User: How does this starting antibody Fv sit on its target, the bacterial quinol monooxygenase YgiN?

Starting design: VH: QVQLQQSGAELVKPGASVKLSCKASGYNITEEEVYWVKQRPGQGLEWIGEILESFRYRNFNEKFKSKATLTVDKSSSTAYMQLSSLTSEDSAVYYCTREEPLDYWGQGTLVTVSA VL: DIQMTQSPASLSVSVGETVTITCRASENSYKELAWYQQKQGKSPQLLVYAASNLGDGVPSRFSGSGSGTQYSLKINSLQSEDFGSYYCQHSYRKYITFGGGTKLEIK

Target: MKDETKSSGVATTPSPGPTPDPAPSPGEHPHRGVRVSGRDGAEGPKAFYIHIEALPGKEDQVVRMLEDILGCVEEEPATGPWYAVRYSQTTFGIFEVFPDLAGRQAHVEGGGGDIFRDVERMNALLAYPAHVHRLDVLMSKEVFARR

Backbone model:
Amino acid sequence: MKDETKSSGVATTPSPGPTPDPAPSPGEHPHRGVRVSGRDGAEGPKAFYIHIEALPGKEDQVVRMLEDILGCVEEEPATGPWYAVRYSQTTFGIFEVFPDLAGRQAHVEGGGGDIFRDVERMNALLAYPAHVHRLDVLMSKEVFARR
Amino acid sequence: QVQLQQSGAELVKPGASVKLSCKASGYNITEEEVYWVKQRPGQGLEWIGEILESFRYRNFNEKFKSKATLTVDKSSSTAYMQLSSLTSEDSAVYYCTREEPLDYWGQGTLVTVSA
Amino acid sequence: DIQMTQSPASLSVSVGETVTITCRASENSYKELAWYQQKQGKSPQLLVYAASNLGDGVPSRFSGSGSGTQYSLKINSLQSEDFGSYYCQHSYRKYITFGGGTKLEIK
């Protein structure tokens, strides 16, 4: 999904092609480690959604990577809420919210960002680049106690 | 209007380093990927690497991983590529370009490495 | 690295002819492929992106097509300003690789 993000401000980009790419074999071809898409439009709360596709057999190591990221995030006062989620055996995600661009930038510069910037580690664990989507938060509802 | 203005030609000795600049205007250089491409005389295009400063992200063609260092200075809206331990094989035109597809290109900087 | 095999390496043609340049990837590129034109002494210029979309200001005599591992750039009714080199470029989804280039000489 290269470019709809370059059109800036697109609130509802059509989904990328519906057919998933075939999973590569481990080590067959290096990938760029991380891909960042989207653009920030309005002032206000910001988010990342990060799509993570584990290489077959690396799923437990991906969970450990997510735990490492959580450890970093717990020391970031401007990061929250933060969720690591699992869609399927090999497909995971992170959804995280920040009060503004400065909070999100502090997160990017933190330890969790260092993990995604480690291209060698991302190639060892992921079938595709971790896909970071830059998002504006349009609306939200909180129904749980913060923890 | 988006423009990428590159620094002028360099004549350098083997073993030295050179730092090439790419000044962006018409957009925020930190929010978009900057790519660097090498072209030896009479030869094709070769990707060196990329930088996305807003994410503190850098990625390199393995061939250039120990040759090139990429940085961005926000205040001057300028991307830099430093090439180290220069040899005659580093003599080339070097381009900076923006985004995929690569739709905005600098004019290129000629680097000549001559004993 | 994904290997991009571009052919022909060079081609000598007359104004008014139709030219097809091909690019074969060693693996599926999922239409994440671009074409560039480079005139002597100039920077490359985008012609086609996402296999078939024309870049801004590109004349309609240029067209791109293909899918999977096989892609083509077609130039209908060649003009004298079309001489130069042409490169295919593999997508950002995996990593960036250029084809070896095709030198188009106008006879």

Reply: Every structure, gain, loss and unchanged result here is a computed estimate, not a measurement. Numbering is sequential along each chain. HC and LC mark the binder's heavy and light chains, and unprefixed residues belong to the target.

CDR-H2 supplies much of the interface. HC F55 nestles among V34, V36, F48, V108 and V132, HC L52 rests against V36, and HC R56 forms a salt bridge with E109. HC E32 pairs with K6 and R39, while HC E33 and HC E50 pair with R32. On the light chain, LC E27 meets H29 and LC Y30 meets D21.

User: What does HC L102→F do?

Reply: It is predicted to be helpful, so this variant becomes the reference, the best design so far and the base for further edits. Neither side chain at this CDR-H3 position holds a steady target contact, so the benefit is probably indirect. The binder repositions, bringing HC Y57 and LC K94 against R32 and breaking the HC E99 salt bridge with R39.

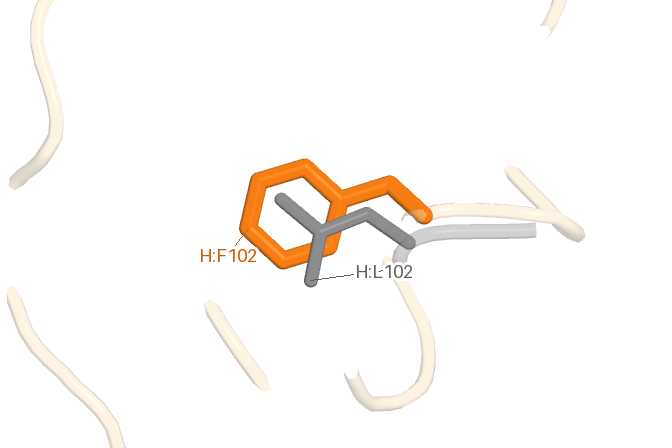
HC L102→F, with no target residue near enough to draw; close-ups show the old side chain in gray, the new in orange and target residues in blue. These views use one predicted model apiece and draw its polar contacts as dashes; the text counts only contacts that most of the models share.

User: And LC E27→Y?

Reply: The modelled interface improves, and the edit is kept. This CDR-L1 glutamate hydrogen-bonds to H29 but lies near the negatively charged E28. Tyrosine gives up the bond and still leans on H29, so relief of charge repulsion is a likely explanation.

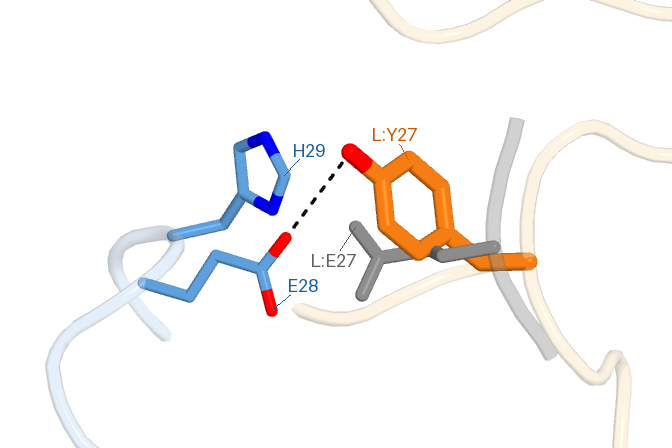
LC E27→Y beside E28 and H29.

User: What about HC E31→V with HC V34→I?

Reply: The pair comes out far behind and is dropped. In the reference, HC E31 in CDR-H1 sits near D40 and bonds to R134 through its own backbone, while HC V34 has no stable target contact. The variant cannot be placed reliably on the target, so contacts cannot show which edit is responsible.

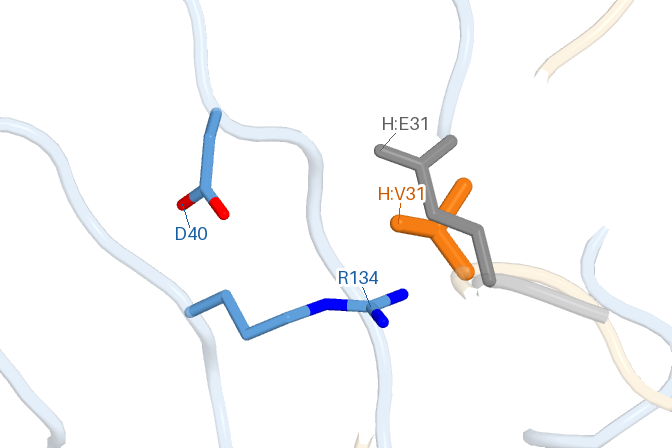
HC E31→V with D40 and R134.

User: How does LC Y27→W fare?

Reply: It is predicted to be harmless but brings no gain, so tyrosine stays. Tryptophan also lies against H29 and adds a hydrogen bond to it, while LC Y92 loses its contact there. Either aromatic ring seems to suit this spot.

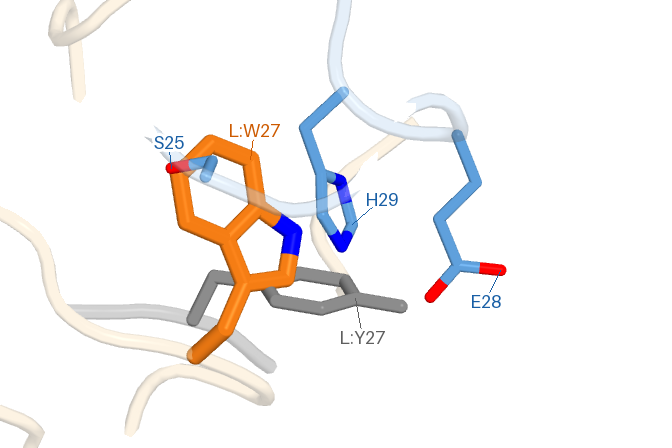
LC Y27→W with S25, E28 and H29.

User: What happens with LC K94→R?

Reply: This variant comes out ahead and becomes the reference. Both CDR-L3 residues make a backbone-to-backbone hydrogen bond with P30 and lie along H31 and R32. Arginine trades close packing against P30 for contact with V119, which suggests that its longer reach is useful. The gain comes despite LC Y92 leaving H29 and LC R93 leaving P24.

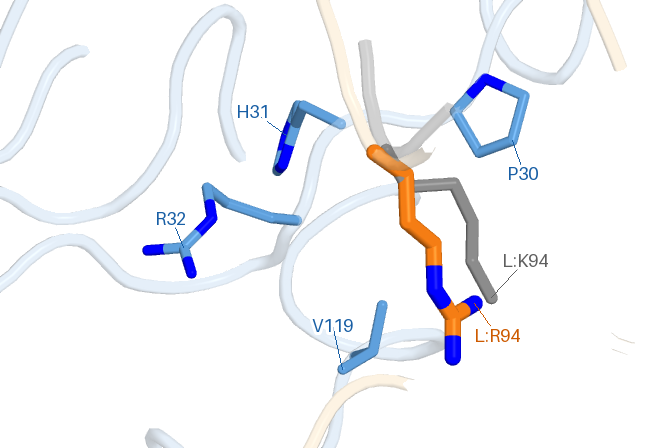
LC K94→R among P30, H31, R32 and V119.

User: And HC R58→K?

Reply: The prediction is essentially unchanged, and arginine is retained. The binder moves, but neither residue at this CDR-H2 position steadily engages the target, which fits a neutral exchange of positive side chains.

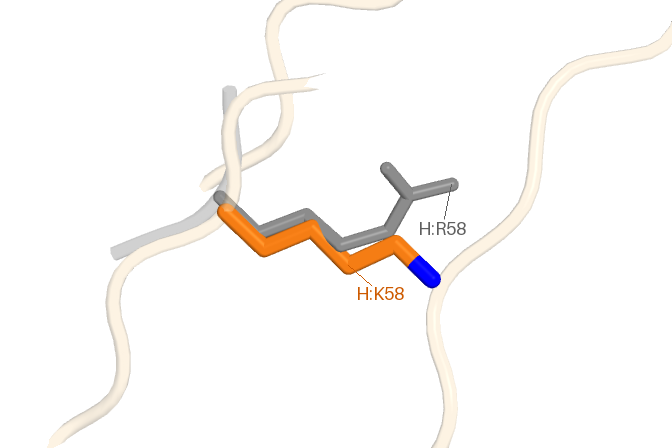
HC R58→K, with no target residue within drawing range.

User: What does HC R56→L do?

Reply: The modelled interface deteriorates, so the reference stands. Leucine still touches E109 and R117 but cannot form arginine's salt bridge with E109. Losing that charge pair on a target helix is the likely cost, and a new contact between LC Y49 and M1 does not compensate.

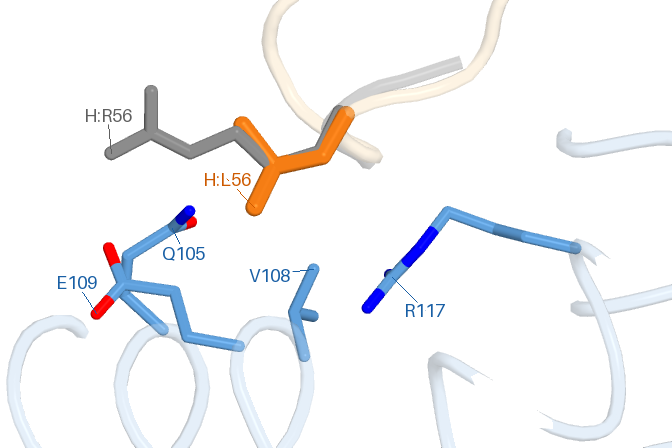
HC R56→L with Q105, V108, E109 and R117.

User: How about HC S54→D together with HC E99→G?

Reply: Together they are predicted to be helpful, and both carry forward. In CDR-H2, aspartate replaces serine's hydrogen bond to R134 with a salt bridge, though it lies near the like-charged D40. In CDR-H3, glycine surrenders glutamate's salt bridges with K6 and R39, both present in the preceding reference. Meanwhile HC E31 gains contact with R39 and a bond to the backbone of D40. The new charge pair may contribute, but neither edit is tested alone.

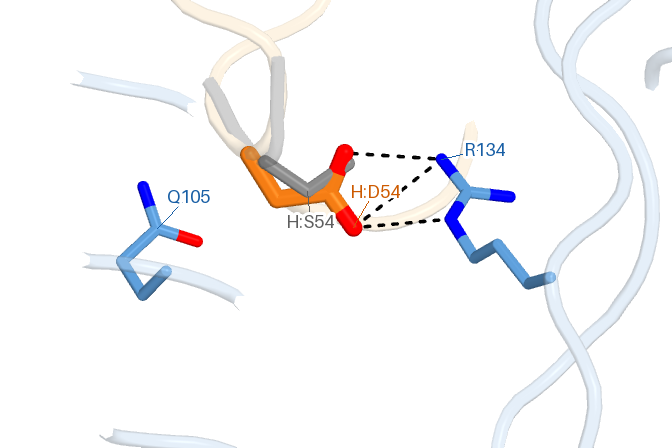
HC S54→D beside Q105 and R134.

User: And HC R56→N with LC R94→N?

Reply: This variant falls far behind in the prediction, and both arginines stay. In the reference, HC R56 pairs with E109 and LC R94 reaches H31, R32 and V119. Short, neutral asparagines could weaken both sites at once, but there is no trustworthy model of the new complex to confirm that.

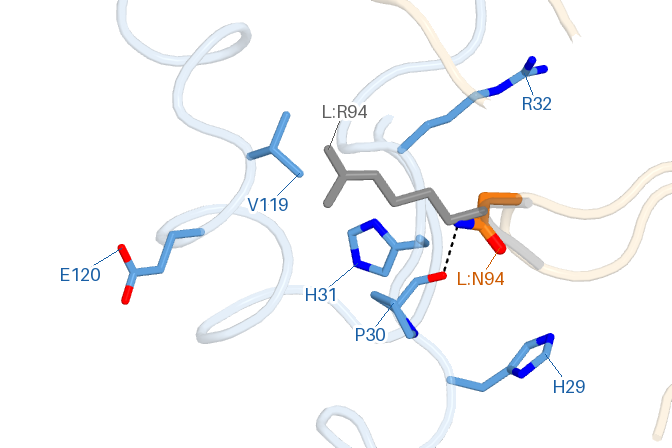
LC R94→N with H29, P30, H31, R32, V119 and E120.

User: What about HC T30→I plus LC Y95→K?

Reply: The combination is predicted to be harmful and is discarded. Before and after, HC position 30 in CDR-H1 only grazes R134, and LC position 95 in CDR-L3 only brushes P30. The damage may lie next door: LC R93 loses its hold on H29 and H31, and LC R94 loses its backbone bond with P30, although HC D54 gains one to Q105.

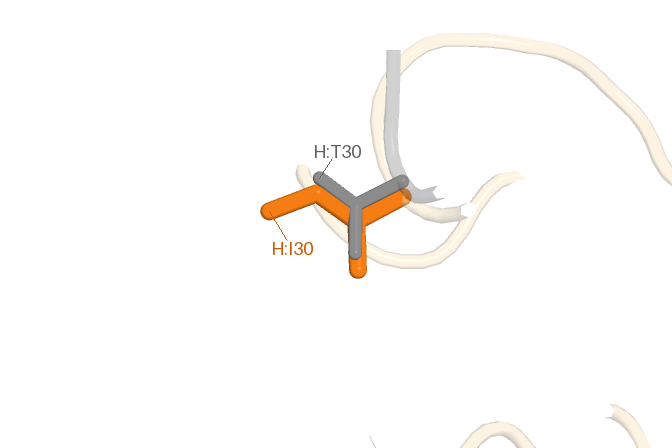
HC T30→I, with no target residue close enough to show.

User: How does HC L52→I fare?

Reply: The modelled interface deteriorates sharply, so leucine remains. Both isomers touch V36, so that contact alone does not explain the drop. Isoleucine branches closer to the backbone and may seat CDR-H2 differently. As the binder shifts, HC E33 loses its salt bridge with R32 and HC E31 lets go of R39 and the D40 backbone. Gains such as HC F55 meeting F48 do not make up the difference.

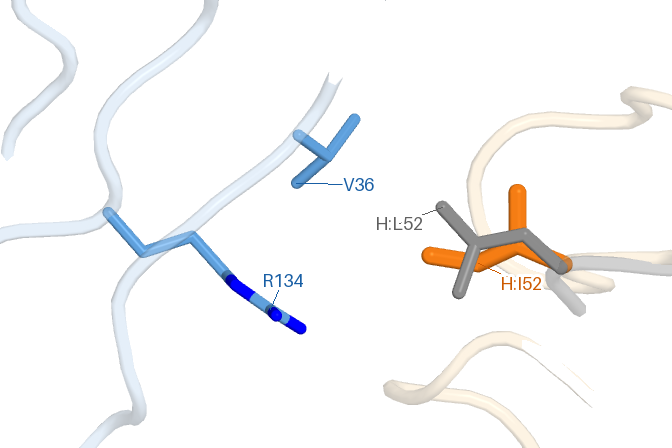
HC L52→I beside V36 and R134.

User: What happens with HC F55→W and LC R94→D?

Reply: They come out far behind, and neither is kept. Tryptophan retains V36, V108 and V132 and gains F48, but loses V34, F116 and R117, including the backbone bond to R117. Aspartate merely skims H29, P30 and R32, without arginine's bond to P30 or reach to V119. An oversized ring, a short acidic side chain or both could be responsible.

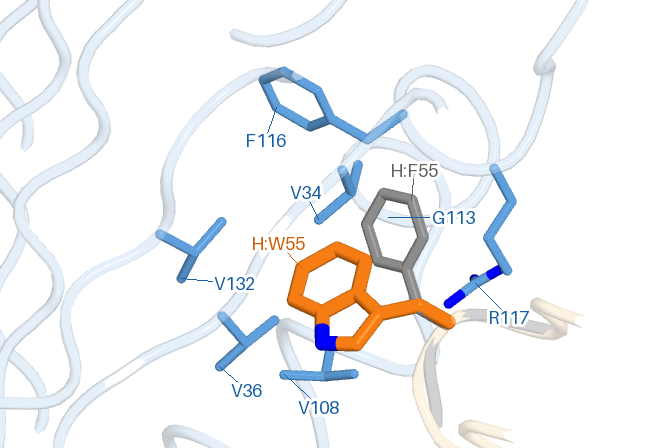
HC F55→W, with the old binder laid onto the new pose, among V34, V36, V108, F116, R117 and V132.

User: And HC P101→Y?

Reply: It comes out level with the reference, which keeps proline. Neither residue at this CDR-H3 position makes a lasting target contact. Neighbouring HC E100 gains a salt bridge with R35, without evident net benefit.

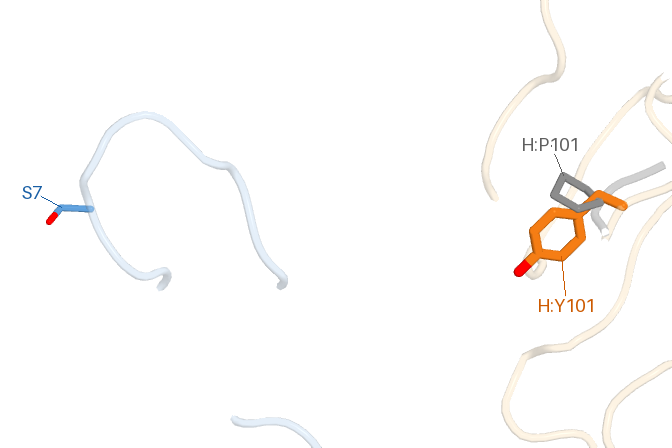
HC P101→Y near S7.

User: What about HC Y57→L with LC R93→W?

Reply: The modelled interface improves, and both edits enter the reference. In CDR-H2, leucine exchanges tyrosine's contacts with R32 and V34 for R117. In CDR-L3, arginine touches P30 and H31 and bonds to the H29 backbone, whereas tryptophan rests against H29. HC F55 also gains F48 and R134, and the HC D54 backbone bonds to Q105, while HC E31 leaves R39 and D40. The benefit may come from this broad reseating and cannot be assigned to one edit.

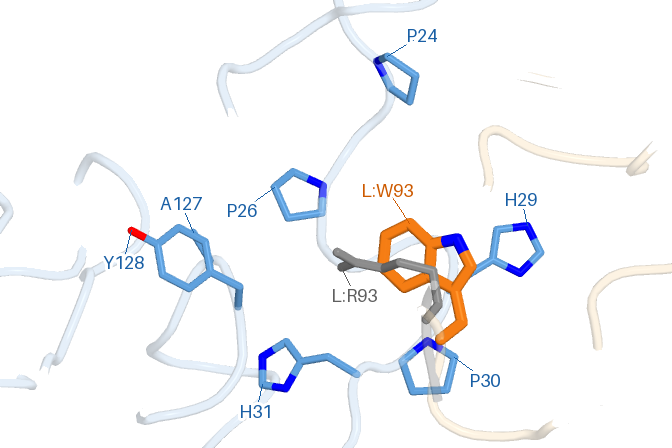
LC R93→W with P24, P26, H29, P30, H31, A127 and Y128.

User: How do HC E31→A and HC L57→Y fare?

Reply: The pair is predicted to be harmful and is not adopted. Alanine preserves the backbone bond to R134. Tyrosine leaves R117 and recovers V34 and its bond to the R32 backbone. Leucine may suit this arrangement better, though removing the glutamate could also matter.

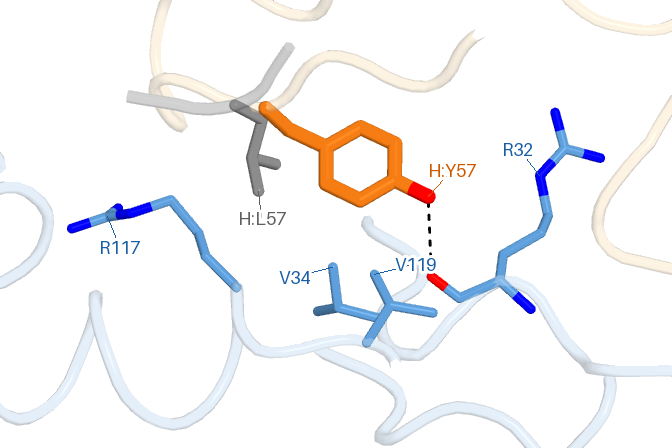
HC L57→Y among R32, V34, R117 and V119.

User: And HC F55→L with LC Y27→E?

Reply: This variant comes out behind, leaving the reference intact. Leucine keeps V36, F48, V108 and the backbone bond to R117, but loses R134. Glutamate still touches H29 but replaces tyrosine's hydrogen bond and packing at E28 with a like charge. HC E31 and HC D54 also end up near D40. Repulsion fits the earlier result at LC position 27, though the leucine's share is unknown.

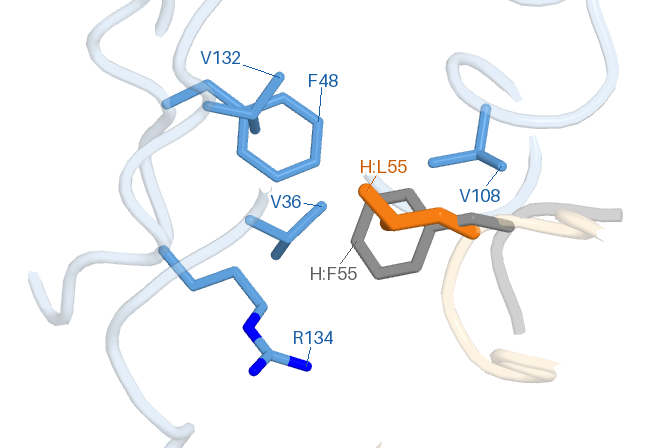
HC F55→L with V36, F48, V108, V132 and R134.

User: What does LC K31→N do?

Reply: It is predicted to be harmless, with no advantage, so lysine stays. Neither side chain at this CDR-L1 position consistently touches the target, which may be why losing the charge matters little.

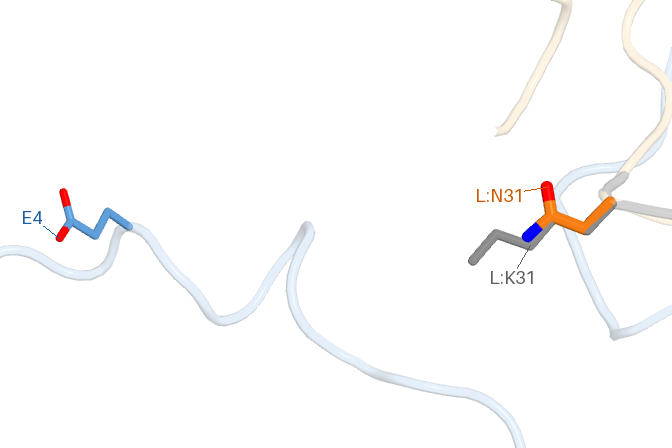
LC K31→N near E4.

User: Which design is best overall?

Reply: The current reference, which comes out far ahead of the start and has a confidently predicted interface. It carries HC S54→D, HC Y57→L, HC E99→G, HC L102→F, LC E27→Y, LC R93→W and LC K94→R.

Final design: VH: QVQLQQSGAELVKPGASVKLSCKASGYNITEEEVYWVKQRPGQGLEWIGEILEDFRLRNFNEKFKSKATLTVDKSSSTAYMQLSSLTSEDSAVYYCTRGEPFDYWGQGTLVTVSA VL: DIQMTQSPASLSVSVGETVTITCRASYNSYKELAWYQQKQGKSPQLLVYAASNLGDGVPSRFSGSGSGTQYSLKINSLQSEDFGSYYCQHSYWRYITFGGGTKLEIK

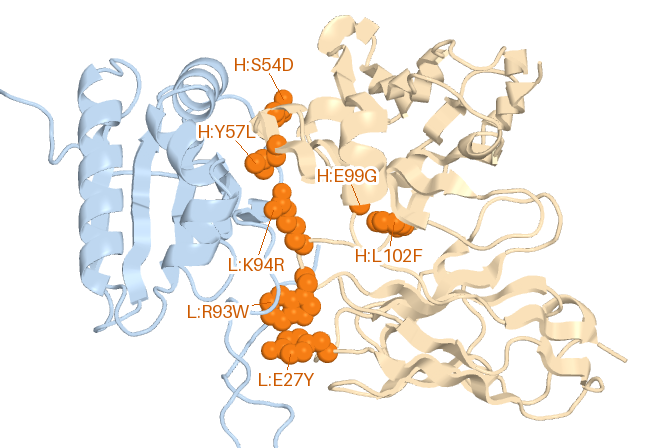
The whole final complex, with the target pale blue, the binder pale orange and side chains that differ from the start as orange spheres.

User: What does this target want from a binder?

Reply: The predictions favor a grip on two patches. At the first, CDR-H2 meets the target's strands and helices, with HC F55 against V36, F48 and V108, HC L52 against V36, and positively charged HC R56 paired with E109. At the second, the light chain holds the loop from E28 to R32, with an aromatic ring at LC position 27 beside H29, and the long LC R94 bonding to P30 through its backbone while reaching V119.

Acidic HC E32 and HC E100 complement R39 and R32, respectively. HC F102 appears to help indirectly, while HC D54, HC G99, HC L57 and LC W93 are supported only as parts of paired edits.

The predictions argue against an acid near E28, losing the charge at HC position 56, and isoleucine at HC position 52. Replacing HC E31, HC F55 or LC R94 also looks risky, although that evidence comes from combined edits.